Designing a minibinder for UPF0250 protein CMP95_11285

Our target was UPF0250 protein CMP95_11285, from Gammaproteobacteria.

Here is its sequence: MNNRIPLENLKIQFPCEYPIKVIGTTSPKFFMTVMQILLKYDPSLSLAKTSERMSREGKYTSITFQFFAQGEQQLKSMFAELKNCSMVRLVL

And here is the minibinder we started from: QDYAFAGLLKDGNLYIYRFDTKKTYRLPLSEEALSLYDGSPLSIEVDSEGNPLAFKILDDDEEPIETVEVDKNQ

A model of the two together, with the target as the first chain:
């Protein structure tokens, strides 16, 4: 079955809520390390705006943040900072 | 792997946006892929120019358990 979505202009329009997914190796400091980086770019973040999942064997942790994105350049800078963190494998 | 991407999951599709080219790529996810998306390690397979080719959901040994090819329909 093909679900055709007529999203001809699915562009990120700022400002918007953006559910950032950060995947990294499981570590006791992973959440707070990532959260401290994200707070530089969205001071409105709180624990209520986060959800956390572990991989099947617990080797990886995925955190989704309901991030308030204000612009493309801020997102790009934040992604770059996250990717410099050794615990982080992927940012979406 | 220095390419910066943003991802947006909407109506069963993962949209991947590449900041430097401003291009969006659509990956329709099956129900199984959607159920795995939140908990699994993930990767993006790219061509030699950094364009996304496929989205992979991995197990803890980094072996693909789902592969979703990029929909190039613009």

Every structure I describe, and every effect on binding, came from computation rather than from an experiment.

The first candidate carried F55Y, and it was predicted to underperform the starting design. F55, on the binder's fifth strand, only grazed target L92, and with tyrosine there we got no reliable picture of the complex. Perhaps a hydroxyl was unwelcome beside that greasy side chain.

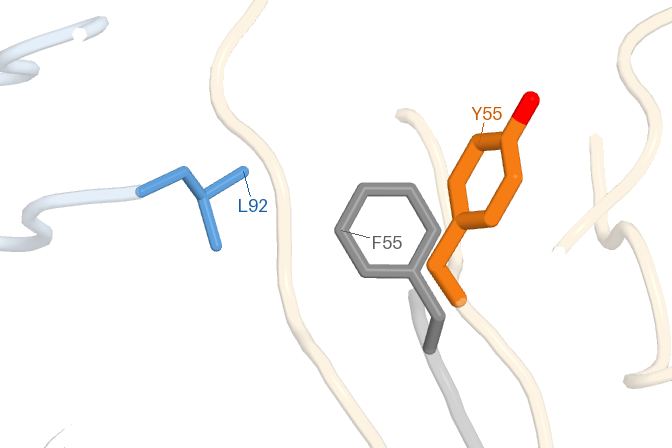
F55Y beside target L92, with the old side chain in gray, the new one in orange and the target in blue. Here and below, any dashes link polar atoms that lie close in one sampled model; the description keeps to bonds found in a majority of the models.

Next came L8Q, which our model estimated boosted binding. On the first strand, leucine had just brushed target L10, whereas glutamine rested against both L10 and Y18. Its longer reach probably helped, and an amide can lie comfortably against an aromatic ring. This became our working design.

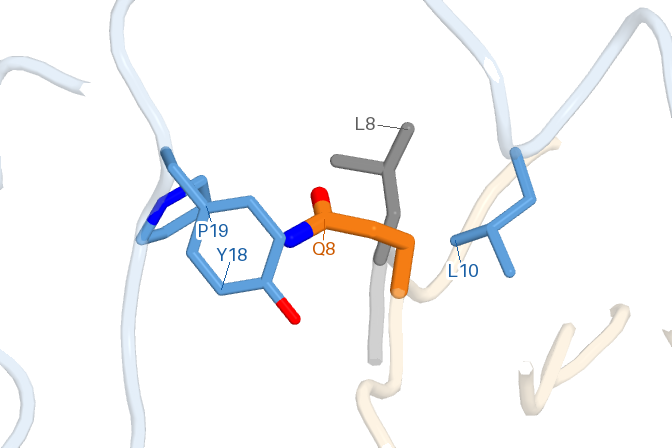
L8Q with target L10, Y18 and P19.

L42Q, when placed in the working design, seemed unfavorable to predicted binding. Both side chains reached from the fourth strand to target I23. Elsewhere, binder Y37 gained a backbone hydrogen bond to target K21, while binder D38 lost a salt bridge to target R53. That may have been a poor trade, and we kept leucine.

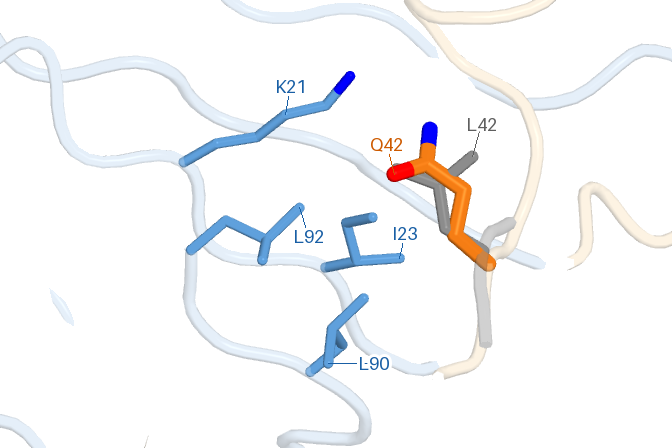
L42Q among target K21, I23, L90 and L92.

The binder with K22M was predicted to fall short of the working design. Lysine, on the third strand, had formed a salt bridge with target E72; uncharged methionine merely skimmed target K11. Binder Y17 also lost its packing against E72, as did binder D2 against target K83. The positive charge was probably doing useful work.

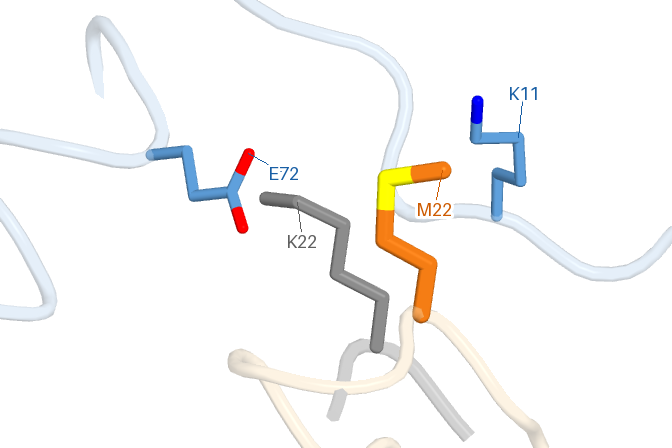
K22M near target K11 and E72.

Our model estimated that P41K greatly diminished binding. This loop proline had leaned on target Y60, and the lysine candidate could not be placed with confidence. A positive charge may have been a poor match for a surface that already carried K59 and R89.

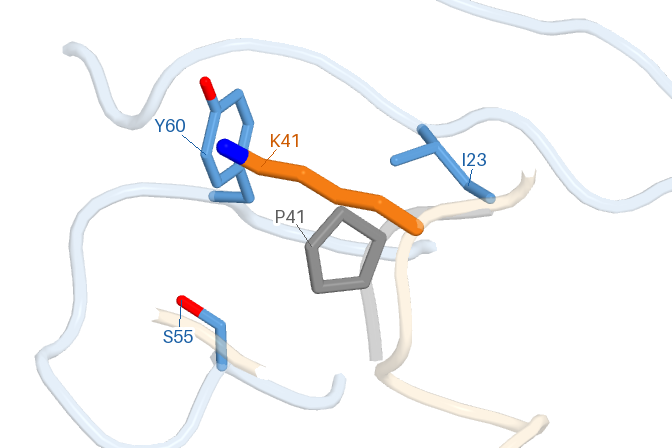
P41K laid onto the earlier design's pose, with target I23, S55 and Y60.

Q8Y appeared strongly unfavorable to computed binding. Glutamine had fitted against target L10 and Y18, but tyrosine left the binding mode uncertain. Since both leucine and glutamine had fared better, I suspect the ring was too bulky or too rigid for this spot.

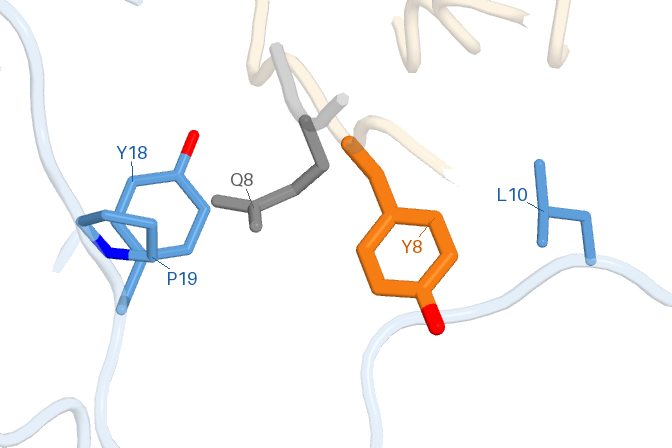
Q8Y alongside target L10, Y18 and P19.

With F19Y, the binder was expected to underperform the working design. From its loop, F19 had nestled against E72, L75, K76 and F79 on a target helix. Tyrosine kept only L75 and picked up target I12. Its neighbors shifted too: binder Y17 left target E72 for I12, losing a hydrogen bond, and binder A4 replaced A6 against target F79. One added hydroxyl was apparently enough to unseat the ring.

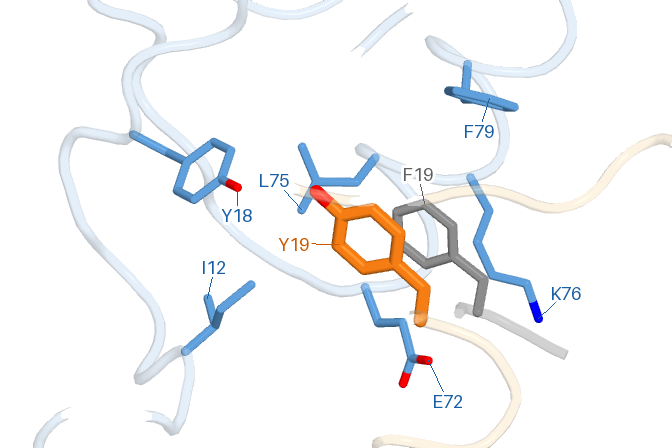
F19Y with target I12, E72, L75, K76 and F79.

At the same position, our model estimated that F19N sharply weakened binding. No dependable complex emerged. Asparagine is small and polar, and presumably could not cover the stretch of helix that phenylalanine had covered.

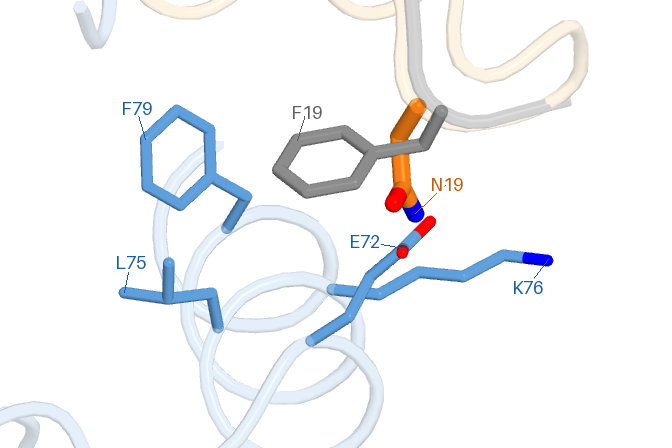
F19N overlaid on the earlier pose, facing target E72, L75, K76 and F79.

The combination Q8L/R26S/E62D seemed very unfavorable to predicted binding, and its placement was unresolved. It gave up the helpful glutamine and shortened R26, a third-strand residue in light contact with target N3. It also shortened loop residue E62, which had hydrogen-bonded to target Y60 and paired with target R89. Aspartate may not have reached those partners, but we could not apportion the loss among the edits.

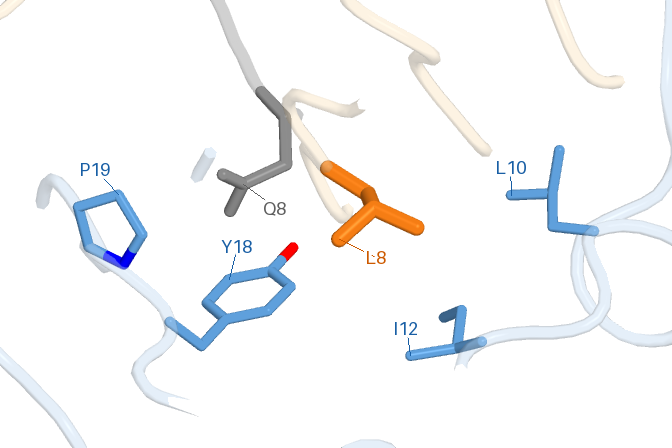
The Q8L edit with target L10, I12, Y18 and P19.

The binder with I16K was predicted to trail the working design by a wide margin. I16, on the second strand, had no steady contact with the target, and the candidate gave no trustworthy structure of the complex, so contacts did not explain this. Possibly the charge disturbed the binder's own core.

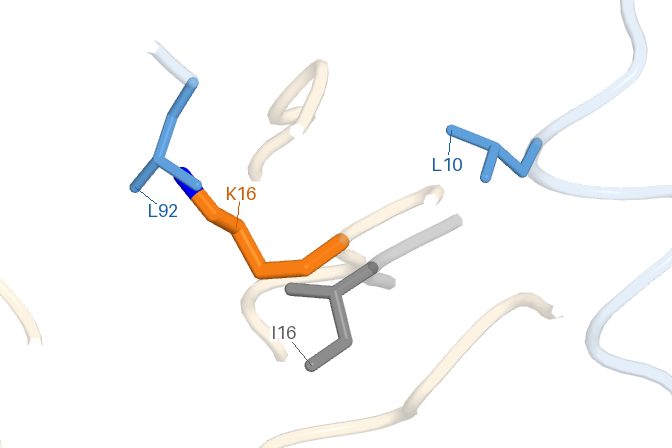
I16K set onto the earlier pose, with target L10 and L92.

For Y17L/I44F/D60Y, our model estimated much weaker binding and settled on no clear arrangement. Binder Y17, on the second strand, had hydrogen-bonded to target E72, and I44, on the fourth, had lightly touched target L92. Binder D60 had held a target loop through hydrogen bonds to S55 and the backbone from R56 to K59. A compact carboxylate suits such a cradle of backbone amides far better than tyrosine does, though any of these edits could have contributed.

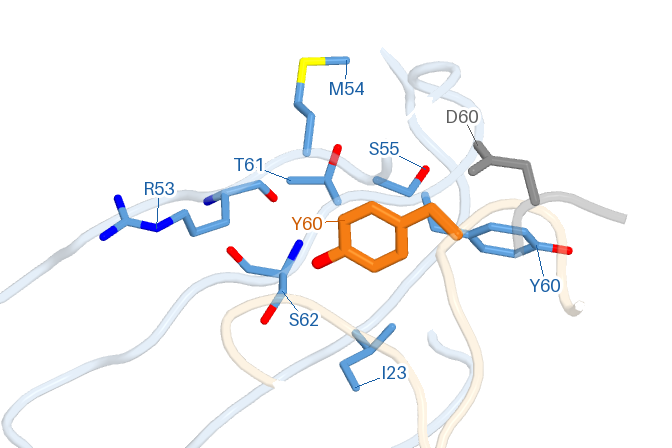
The binder's D60Y edit on the earlier pose, near target R53, M54, S55 and Y60.

Placed in the working design, Y17F/K22L/Y37S looked highly unfavorable to modelled binding. It removed both the hydroxyl and the positive charge that had engaged target E72, along with the ring on the binder's helix that had lain against target K21 and L92. The new contacts could not be established, and the losses may have compounded one another.

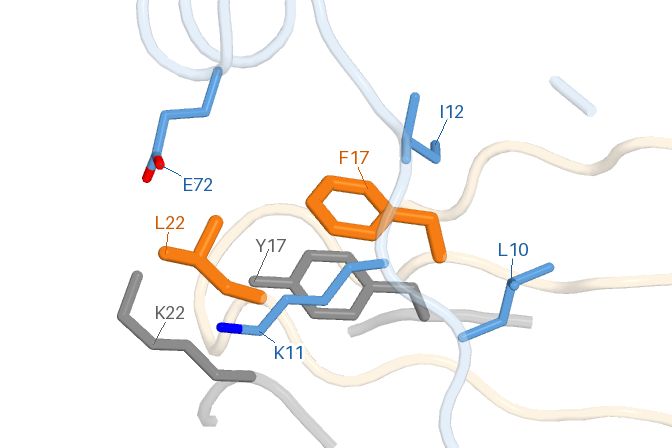
Y17F and K22L with target L10, K11, I12 and E72.

The candidate with Q8L/Y17E/D71V was predicted to do far worse than the working design, and had no convincing bound position. Loop residue D71 had made no lasting target contact. Likelier causes were the loss of Q8's fit against target L10 and Y18, and a new negative charge facing target E72, although this candidate could not separate them.

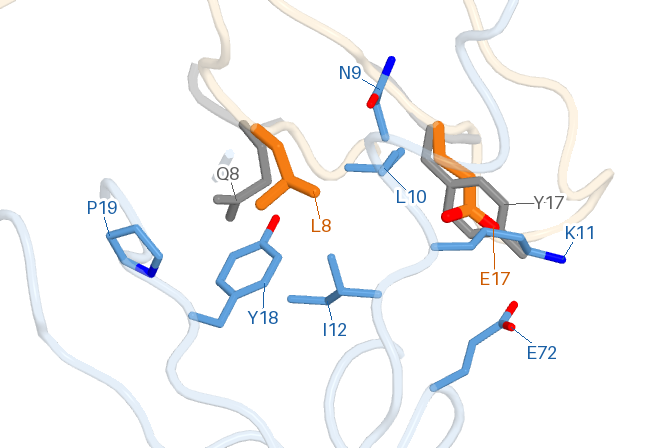
Q8L and Y17E superimposed on the earlier pose, with target L10, Y18 and E72.

Our model estimated that P41L strengthened binding. Leucine kept proline's contact with target Y60 and also reached target R89. Binder D38 gained packing against target R53, while binder A6 lost it against target F79. Leucine can cover both a ring and the hydrocarbon stem of an arginine without bringing a like charge, which may explain why it differed from lysine. We carried P41L forward alongside L8Q.

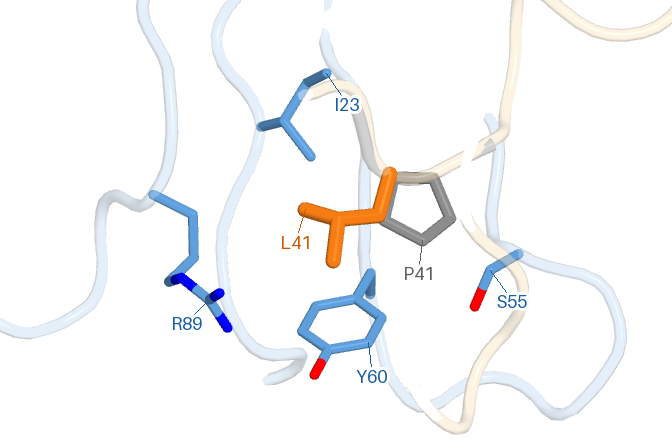
P41L with target I23, S55, Y60 and R89.

In this new working design, D2N/Y3W/L42F seemed markedly unfavorable to predicted binding. Phenylalanine actually broadened the contact at position 42, from target I23 alone to K21, I23, L90 and L92. But in the binder's opening loop, position 2 lost its faint touch on target K83, and position 3 lost its backbone hydrogen bond there. Binder D61 also lost its salt bridge to target K59. Extra packing in one place apparently did not make up for losses elsewhere.

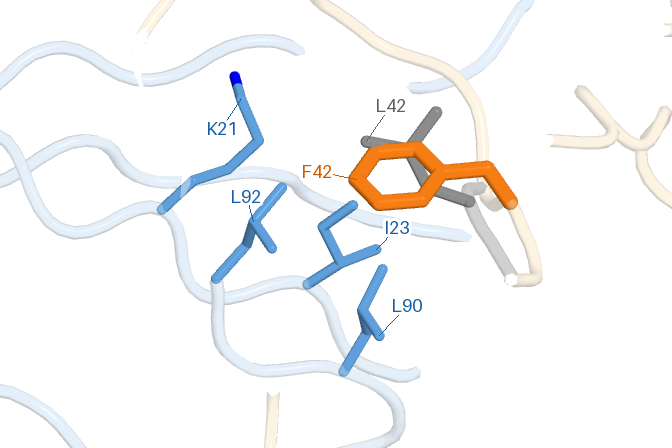
The L42F edit amid target K21, I23, L90 and L92.

The binder with A4L/G39S/L42Q was predicted to outbind the working design. Alanine in the opening loop had scarcely reached target K83; leucine lay along K76, A80 and K83 of the helix. Loop position 39 stayed in only glancing contact. Q42 kept target I23 and hydrogen-bonded to target K21. Binder Y37 gained a backbone hydrogen bond to K21 and packing against target L92, and binder A6 regained target F79, although binder D38 lost its salt bridge to K21. Remember that L42Q alone had been a setback. Its companions, or the leucine now at 41, may have made the difference, so no single edit earned the credit. We kept all three.

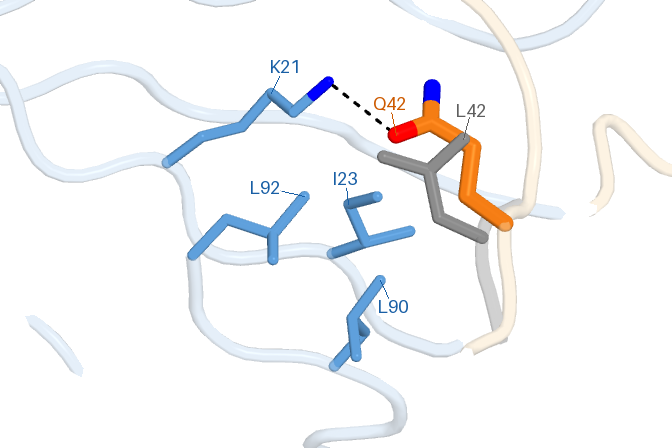
The L42Q edit with target K21, I23, L90 and L92.

That made A4L/L8Q/G39S/P41L/L42Q the best design overall, with a confidently modelled interface and far better predicted binding than the start.

Here is its sequence: QDYLFAGQLKDGNLYIYRFDTKKTYRLPLSEEALSLYDSSLQSIEVDSEGNPLAFKILDDDEEPIETVEVDKNQ

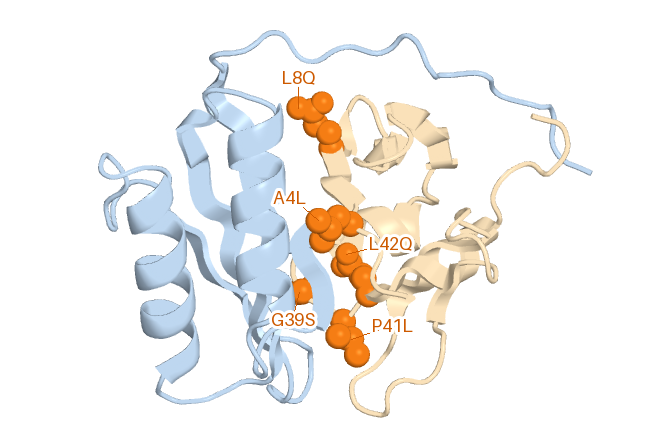
The whole final complex, with the target in pale blue, the binder in pale orange and the side chains that differ from the start as orange spheres.

So what did this target want? Along its helix, the predictions favored nonpolar binder side chains, above all phenylalanine at 19, with L4 and A6 alongside. They favored tyrosine at 17 and lysine at 22 to meet target E72, glutamine at 8 against target L10 and Y18, and leucine at 41 against target Y60 and R89. The best design also engaged target K21 through Y37 and Q42, and kept acids at binder positions 60 to 62 for the target's S55 to K59 loop and R89, though the support for those came from contacts and combined edits.

On the binder, the predictions argued against lysine at 16 or 41, tyrosine at 8 or 55, a polar group at 19, and stripping away the partners of target E72.